Minibinder variants against a tail assembly chaperone

A tryptophan near the C-terminus of the target, a tail assembly chaperone, marked one end of the binding site. From there the site ran across largely nonpolar helical surface to loops and charged side chains. The 90-residue minibinder covered it with its first two helices. All structures and effects described here came from computational prediction, not measurement, and real binding may differ.

Target sequence: MKKAKFDENGFPAAFYDTNAYDDPSAVIPPDAVEITDEQWMACLTNPRGWKWENGGLVKYTPPPPAPVFPQLSARQFWQAAFAIGVKEEDLIADIANKDSPFYIADDKDRESVLIDISKATSFTRDYKLLKKMAEVYKIPDEQLDTLWNWAATI

Starting binder sequence: SEKERYVKKVIKRMQSFYKRHEKDIEELKKGGTAYEVRFLKRRVKNQLRLVENLMEDFDFKELEELKEGFKDLIEELDELEVEAEAIEAN

Folding the sequences together gives this model.
Amino acid sequence: MKKAKFDENGFPAAFYDTNAYDDPSAVIPPDAVEITDEQWMACLTNPRGWKWENGGLVKYTPPPPAPVFPQLSARQFWQAAFAIGVKEEDLIADIANKDSPFYIADDKDRESVLIDISKATSFTRDYKLLKKMAEVYKIPDEQLDTLWNWAATI
Amino acid sequence: SEKERYVKKVIKRMQSFYKRHEKDIEELKKGGTAYEVRFLKRRVKNQLRLVENLMEDFDFKELEELKEGFKDLIEELDELEVEAEAIEAN
Repeated sequence: MKKAKFDENGFPAAFYDTNAYDDPSAVIPPDAVEITDEQWMACLTNPRGWKWENGGLVKYTPPPPAPVFPQLSARQFWQAAFAIGVKEEDLIADIANKDSPFYIADDKDRESVLIDISKATSFTRDYKLLKKMAEVYKIPDEQLDTLWNWAATI
Repeated sequence: SEKERYVKKVIKRMQSFYKRHEKDIEELKKGGTAYEVRFLKRRVKNQLRLVENLMEDFDFKELEELKEGFKDLIEELDELEVEAEAIEAN
């Protein structure tokens, strides 16, 4: 009988064969699970390609690495914004305008955003206002990523 | 050249926005406010200015097509703005 122990992330950690021991209960951890000979061989051959989930062994493919986005200078950021028709001065006015979709009602939050826009020397891809801009201007994440990487080259 | 690659990417982006603006205008015709019309018009005017600036240095036919297209959208938005303001004035 083949048994395996899986770690807290579900990856194979240890393998046991009950036929290899005089006293299997003294050797094999009680949290080891019974697996088939085929599953036992699959895990031994490629231990990082399999996970134990919901009482079964499933194929595991690592997620692709997250994209790395460069920091933009303020010049690069606002040139990218202008490429989609957004001017810094218009956004500043909209943030203070109760009728605009960018209006920030909380005085502290509004002043903080206005300082960032007017005084920041650089911006990161996860800049908090950027999500709102993408929603209002209807910019898909793929287009935003492409625009950001282009702006980094100018 | 790197400058030509850049301009071709800008052209593709502006073409995509042009198609989106056509859809947005159709939605504004269904009941957009004067403010919403002005908000879109301001953005289209900025994009037209970008296209016109590029045409000073580059002779792509697609830039001329975008220029004329954005001018047409602004005319539509001007008409929609007048209609929306009239409705809001009662």

Each variant was made from, and compared with, the best design up to that point, called the reference.

For Arg43Val, the predicted verdict was destabilizing for binding. On binder helix 2, Arg43 had hydrogen bonded to the target backbone at Ile84 and Tyr137 and lain against Gly85 and Tyr137. A valine side chain cannot make such bonds, a plausible cause, although the variant could not be placed reliably.

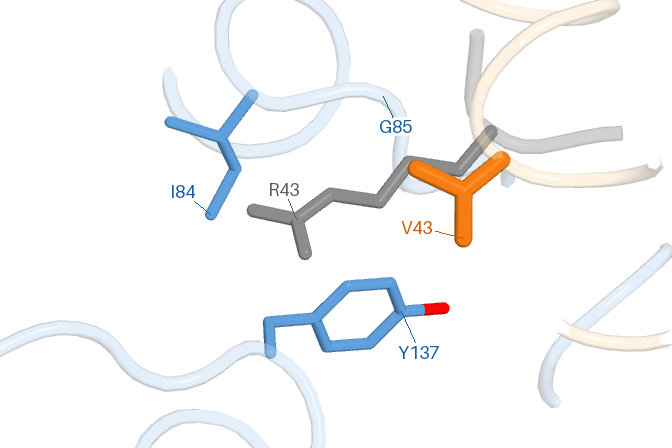
Arg43Val near target Ile84, Gly85 and Tyr137, with the old side chain gray, the new one orange and target residues blue. Here and below, any dashes link polar atoms that lie close in one sampled model; the text counts only contacts that most of the models share.

With Met14Leu, predicted binding improved, and this variant became the reference. Both side chains at this helix 1 position only grazed target Ala83, so the contacts did not explain the gain.

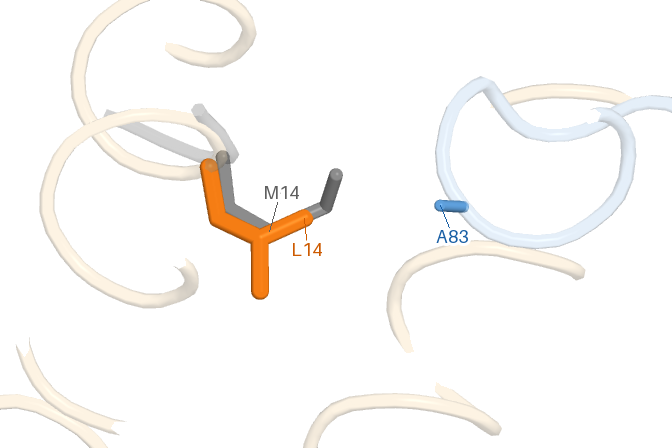
Met14Leu beside target Ala83.

Our calculations indicated that Phe39Trp strongly disfavored complex formation. Phe39, on binder helix 2, had rested against target Val136 and Tyr137. The larger indole may not have fitted there, but no dependable model of the complex emerged to show it.

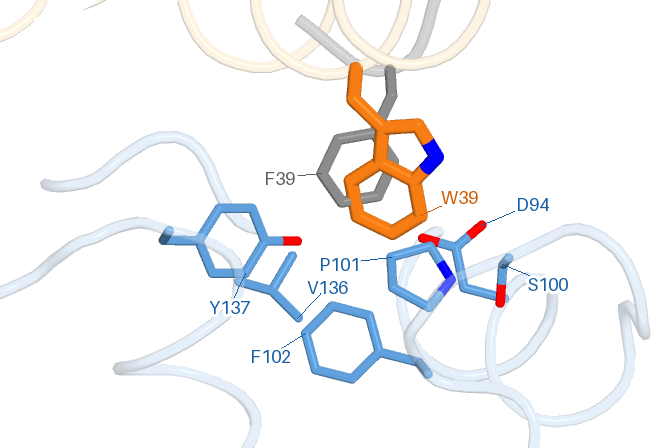
Phe39Trp with target Pro101, Phe102, Val136 and Tyr137.

In the Arg42Tyr variant, the modelled association was far weaker than in the reference. Arg42, on binder helix 2, had formed salt bridges with target Asp90 and Asp94. The variant's placement was uncertain, but removing a positive charge from this acidic patch was a likely cost.

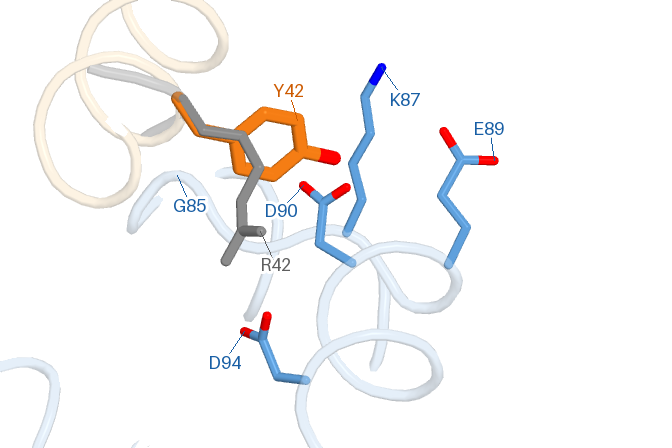
Arg42Tyr laid onto the earlier design's pose, near target Lys87, Asp90 and Asp94.

Leu50Phe was a keeper, predicted to bind much better, and became the reference. On helix 2, the leucine had touched target Phe82 and Ala83; the phenylalanine retained these and reached Trp150, suggesting that a ring filled this aromatic patch more fully. On helix 1, binder Tyr6 gained contact with target Asn149 and Thr153, and binder Val10 with target Leu147. The gain came despite the loss of polar links from binder Arg20 and Asp24 to target Lys138, and from binder Arg43 to the target's Tyr137 backbone.

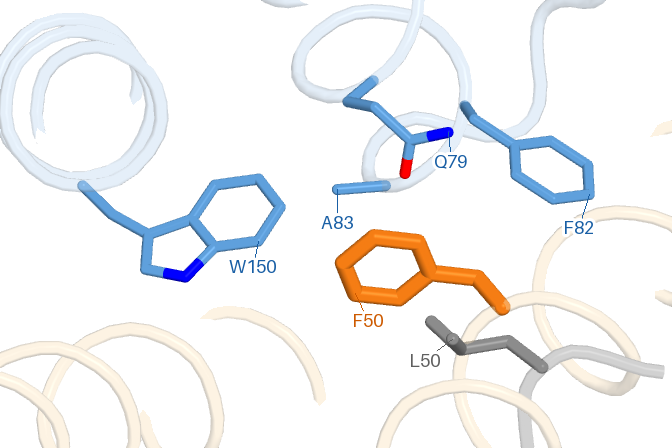
Leu50Phe among target Gln79, Phe82, Ala83 and Trp150.

For Lys3Val/Arg13Gly, both on helix 1, the computed verdict was neutral, and the reference stood. Binder Lys3 had only brushed target Thr153, and valine found no lasting partner. Binder Arg13 had formed a salt bridge with target Glu142, hydrogen bonded to Thr146 and leaned on Gln143, whereas glycine offered a backbone hydrogen bond to Gln143. That bond, and a new contact from binder Lys9 to target Thr146, may have offset the losses.

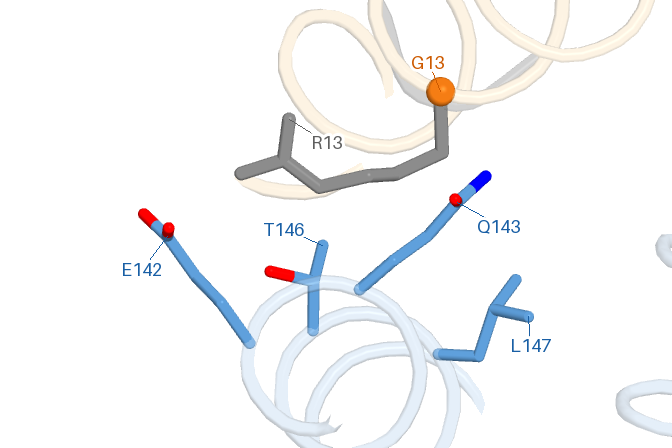
Arg13Gly with target Glu142, Gln143, Thr146 and Leu147.

With Arg43Glu, predicted binding weakened greatly. Glutamate still lay against target Tyr137 but lost the Gly85 contact and the hydrogen bond to the Ile84 backbone. A carboxylate cannot donate to a backbone carbonyl, and polar contacts regained along binder helix 1 apparently did not compensate.

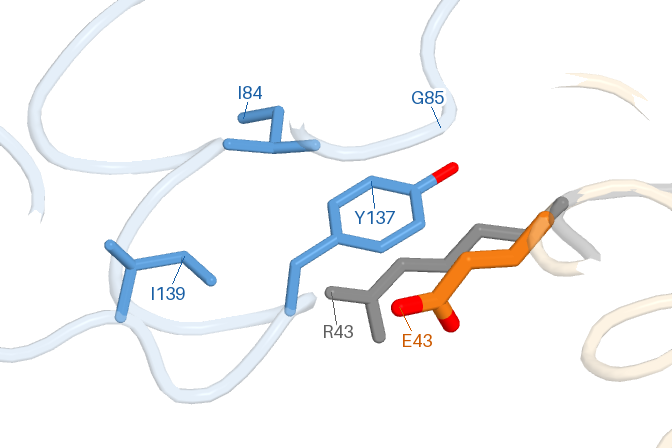
Arg43Glu near target Ile84, Gly85, Tyr137 and Ile139.

The calculations indicated that Arg43Lys strongly disfavored the complex. Lysine preserved the charge yet held only the contact with target Tyr137, and neighboring binder Gln47 lost its hydrogen bond to target Ile84 and its contact with Gly85. The position therefore seemed to need the reach and hydrogen bonding geometry of arginine's guanidinium group, beyond simple positive charge.

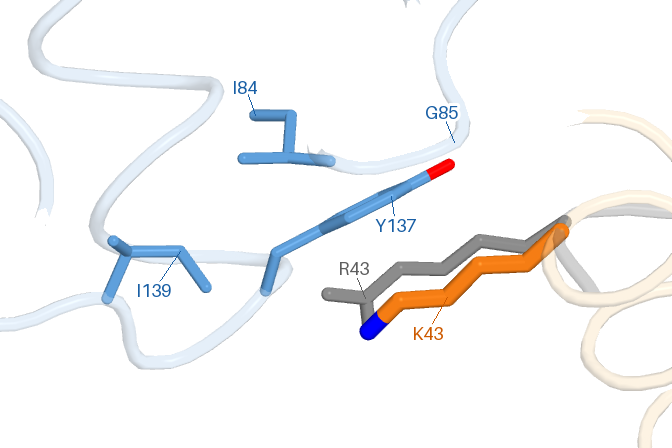
Arg43Lys near target Ile84, Gly85, Tyr137 and Ile139.

In the Tyr6Trp variant, binding was expected to be far weaker than in the reference. On helix 1, the tyrosine had spanned target Asn149, Trp150 and Thr153, while tryptophan engaged only Trp150. Farther away, binder Phe17 left target Leu147 and binder Phe39 left target Phe102. The bulkier ring may have disturbed the binder's seating, though those distant losses also accompanied the neutral Lys3Val/Arg13Gly.

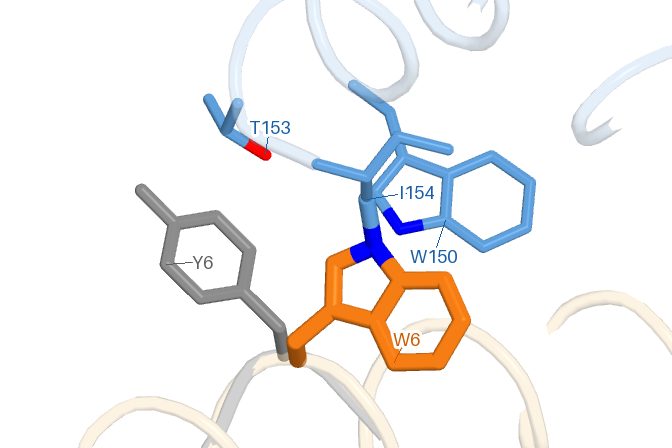
Tyr6Trp with the old binder laid onto the new pose, beside target Trp150, Thr153 and Ile154.

Tyr6Ala brought no predicted gain or loss and was not kept. Alanine gave up target Asn149 and Thr153 and only skimmed Trp150. The tyrosine's contacts thus appeared dispensable, and the position seemed to tolerate shrinking much better than enlargement.

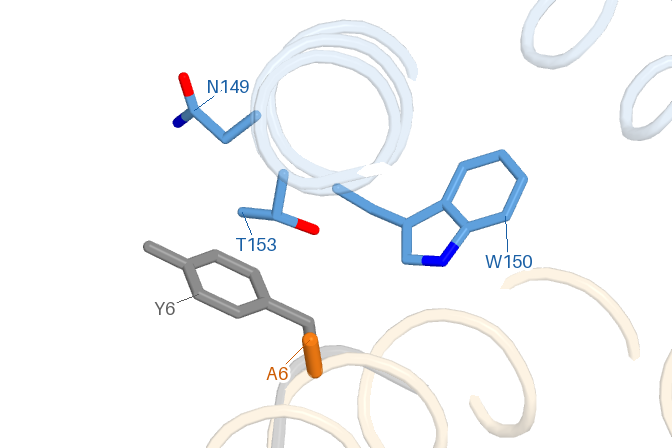
Tyr6Ala beside target Asn149, Trp150 and Thr153.

For Tyr35Pro, the modelled verdict was neutral for binding. The tyrosine had lain along the target loop at Asp99 and Ser100, and proline kept only Asp99. Binder Phe39 picked up both loop residues while leaving target Phe102 and Tyr137. Proline was perhaps tolerated because it sat early in helix 2, where it tends to disrupt less.

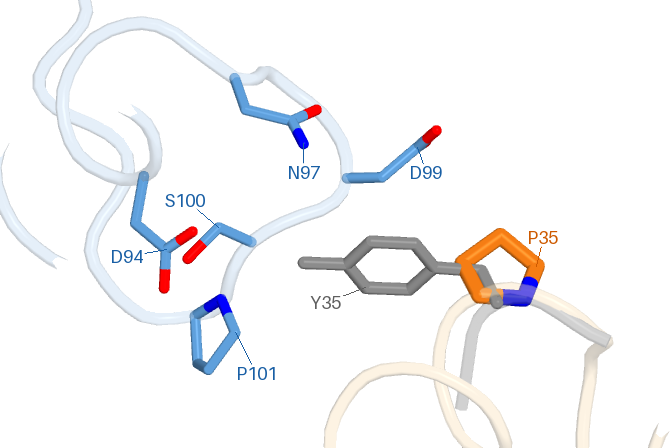
Tyr35Pro by target Asn97, Asp99, Ser100 and Pro101.

With Arg43Val/Arg49Lys, computed binding weakened relative to the reference. Valine touched target Tyr137 but lost Gly85 and the Ile84 backbone bond, and binder Gln47 also lost its bond to that backbone. Farther along helix 2, Lys49 met target Phe82 as the arginine had. The earlier result for Arg43Val alone made it the likelier cause, although Arg49Lys was not tested separately.

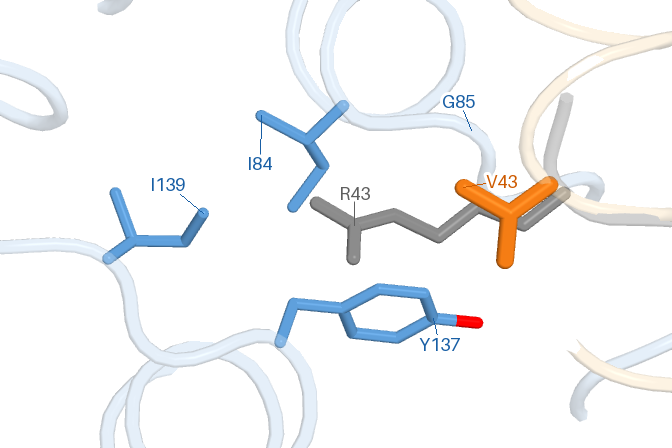
Arg43Val near target Ile84, Gly85, Tyr137 and Ile139.

Our calculations indicated that Arg13Val/Arg49Glu favored complex formation, and the pair was carried into the reference. Binder Val13 gave up the polar bonds to target Glu142 and Thr146 but nestled against Gln143, Thr146 and Leu147, while binder Ser16 regained a hydrogen bond to target Gln143. Binder Glu49 stayed against target Phe82 and formed a salt bridge with Lys87, which had faced a like charge in the starting design. Nonpolar packing and charge pairing could each have helped, but neither mutation was isolated.

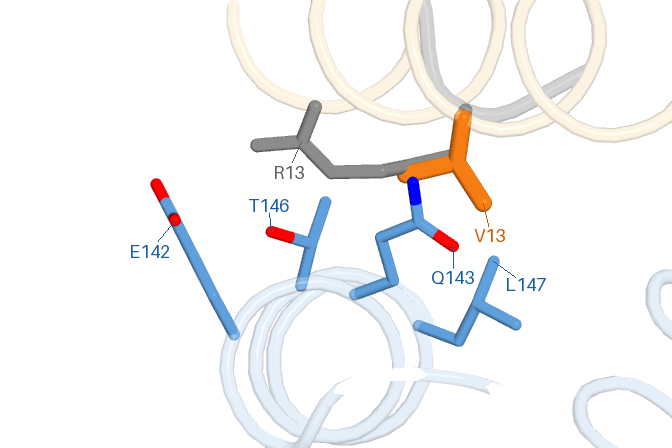
Arg13Val with target Glu142, Gln143, Thr146 and Leu147.

In the Ser16Tyr variant, predicted binding was about as strong as in the reference, which was retained. This helix 1 mutation traded a hydrogen bond with target Gln143 for ring contacts with Pro140 and Gln143. Binder Arg43 gained a bond to the target's Tyr137 backbone as binder Gln47 lost its bond to target Ile84, and the exchanges appeared to cancel.

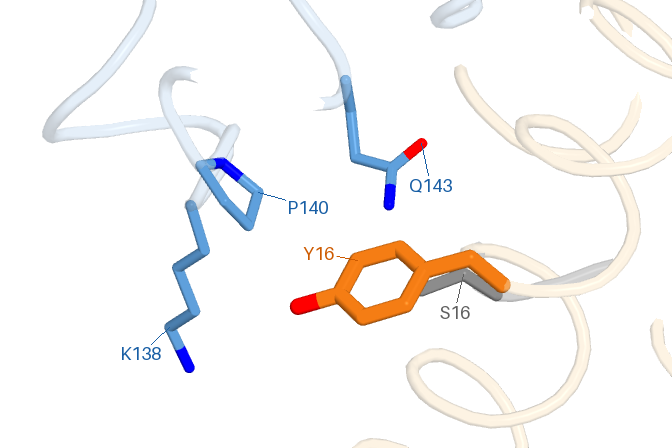
Ser16Tyr near target Lys138, Pro140 and Gln143.

Phe50Tyr gave neither gain nor loss in modelled binding, so phenylalanine stayed. The ring still sat against target Phe82 and Ala83, but a hydrogen bond replaced the packing against Trp150, which binder Val7 and Phe58 now touched. Either aromatic residue seemed to suit this patch.

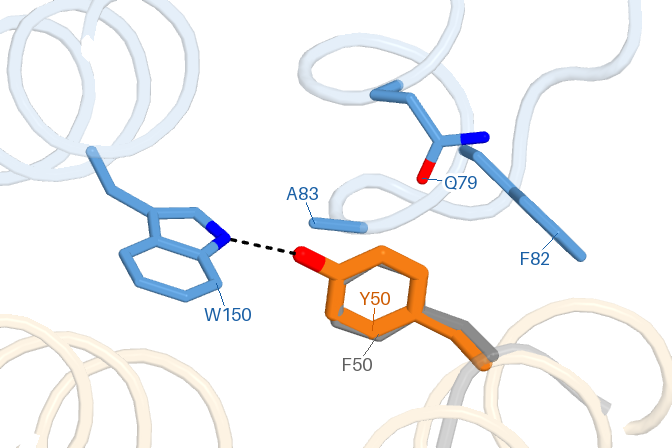
Phe50Tyr among target Gln79, Phe82, Ala83 and Trp150.

For Asn53Met, the predicted verdict was neutral, and it was not adopted. On helix 2, the asparagine had scarcely reached target Phe82, whereas methionine lay against Gln79 and Phe82. Binder Asn46 meanwhile lost its own contact with target Phe82, which may have offset the added packing.

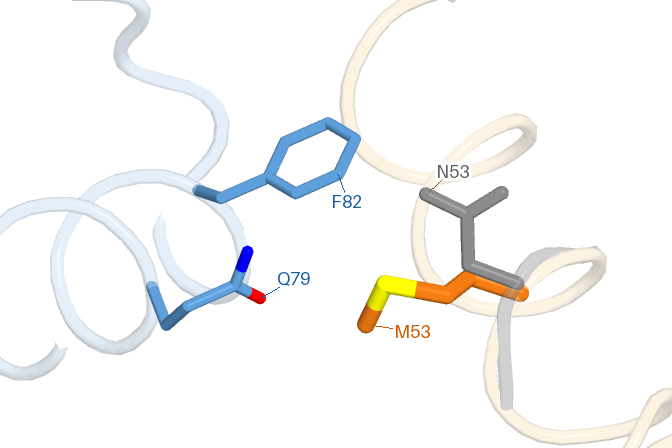
Asn53Met beside target Gln79 and Phe82.

The best design overall carried Arg13Val/Met14Leu/Arg49Glu/Leu50Phe. It was predicted to bind far better than the start, with a confidently modelled interface.

Final binder sequence: SEKERYVKKVIKVLQSFYKRHEKDIEELKKGGTAYEVRFLKRRVKNQLEFVENLMEDFDFKELEELKEGFKDLIEELDELEVEAEAIEAN

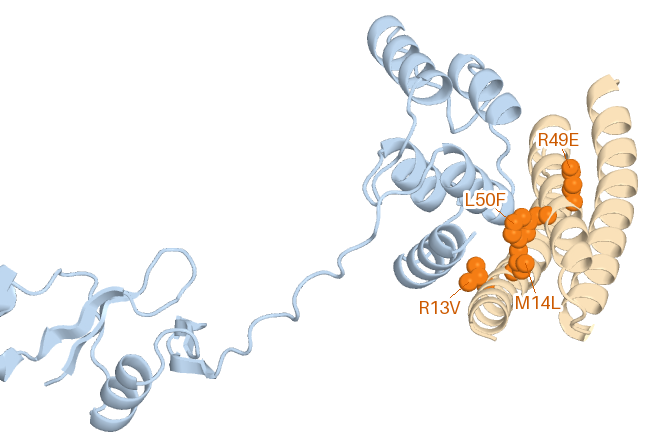
The whole final complex, with the target pale blue, the binder pale orange and side chains that differ from the start as orange spheres.

The predictions favored a binder whose helix 2 carried the interface: Phe39 against target Pro101, Phe102 and Tyr137; Arg42 paired with target Asp90 and Asp94; Arg43 bonded to the target's Ile84 backbone; and phenylalanine or tyrosine at position 50 beside target Phe82, Ala83 and Trp150. Binder Asn46 and Gln47 added bonds to the target backbone from Ala83 to Gly85, and binder Phe17 covered target Ile84, Ile139 and Leu147, though none of these binder residues was varied. The predictions also preferred leucine at binder position 14 and, as a pair, valine at 13 by target Leu147 with glutamate at 49 opposite target Lys87. Binder positions 3, 16, 35 and 53 tolerated the mutations tried, and position 6 accepted alanine. The changes to avoid in the binder, as modelled, were tryptophan at 6 or 39, tyrosine in place of Arg42, and every tested replacement of Arg43, even lysine.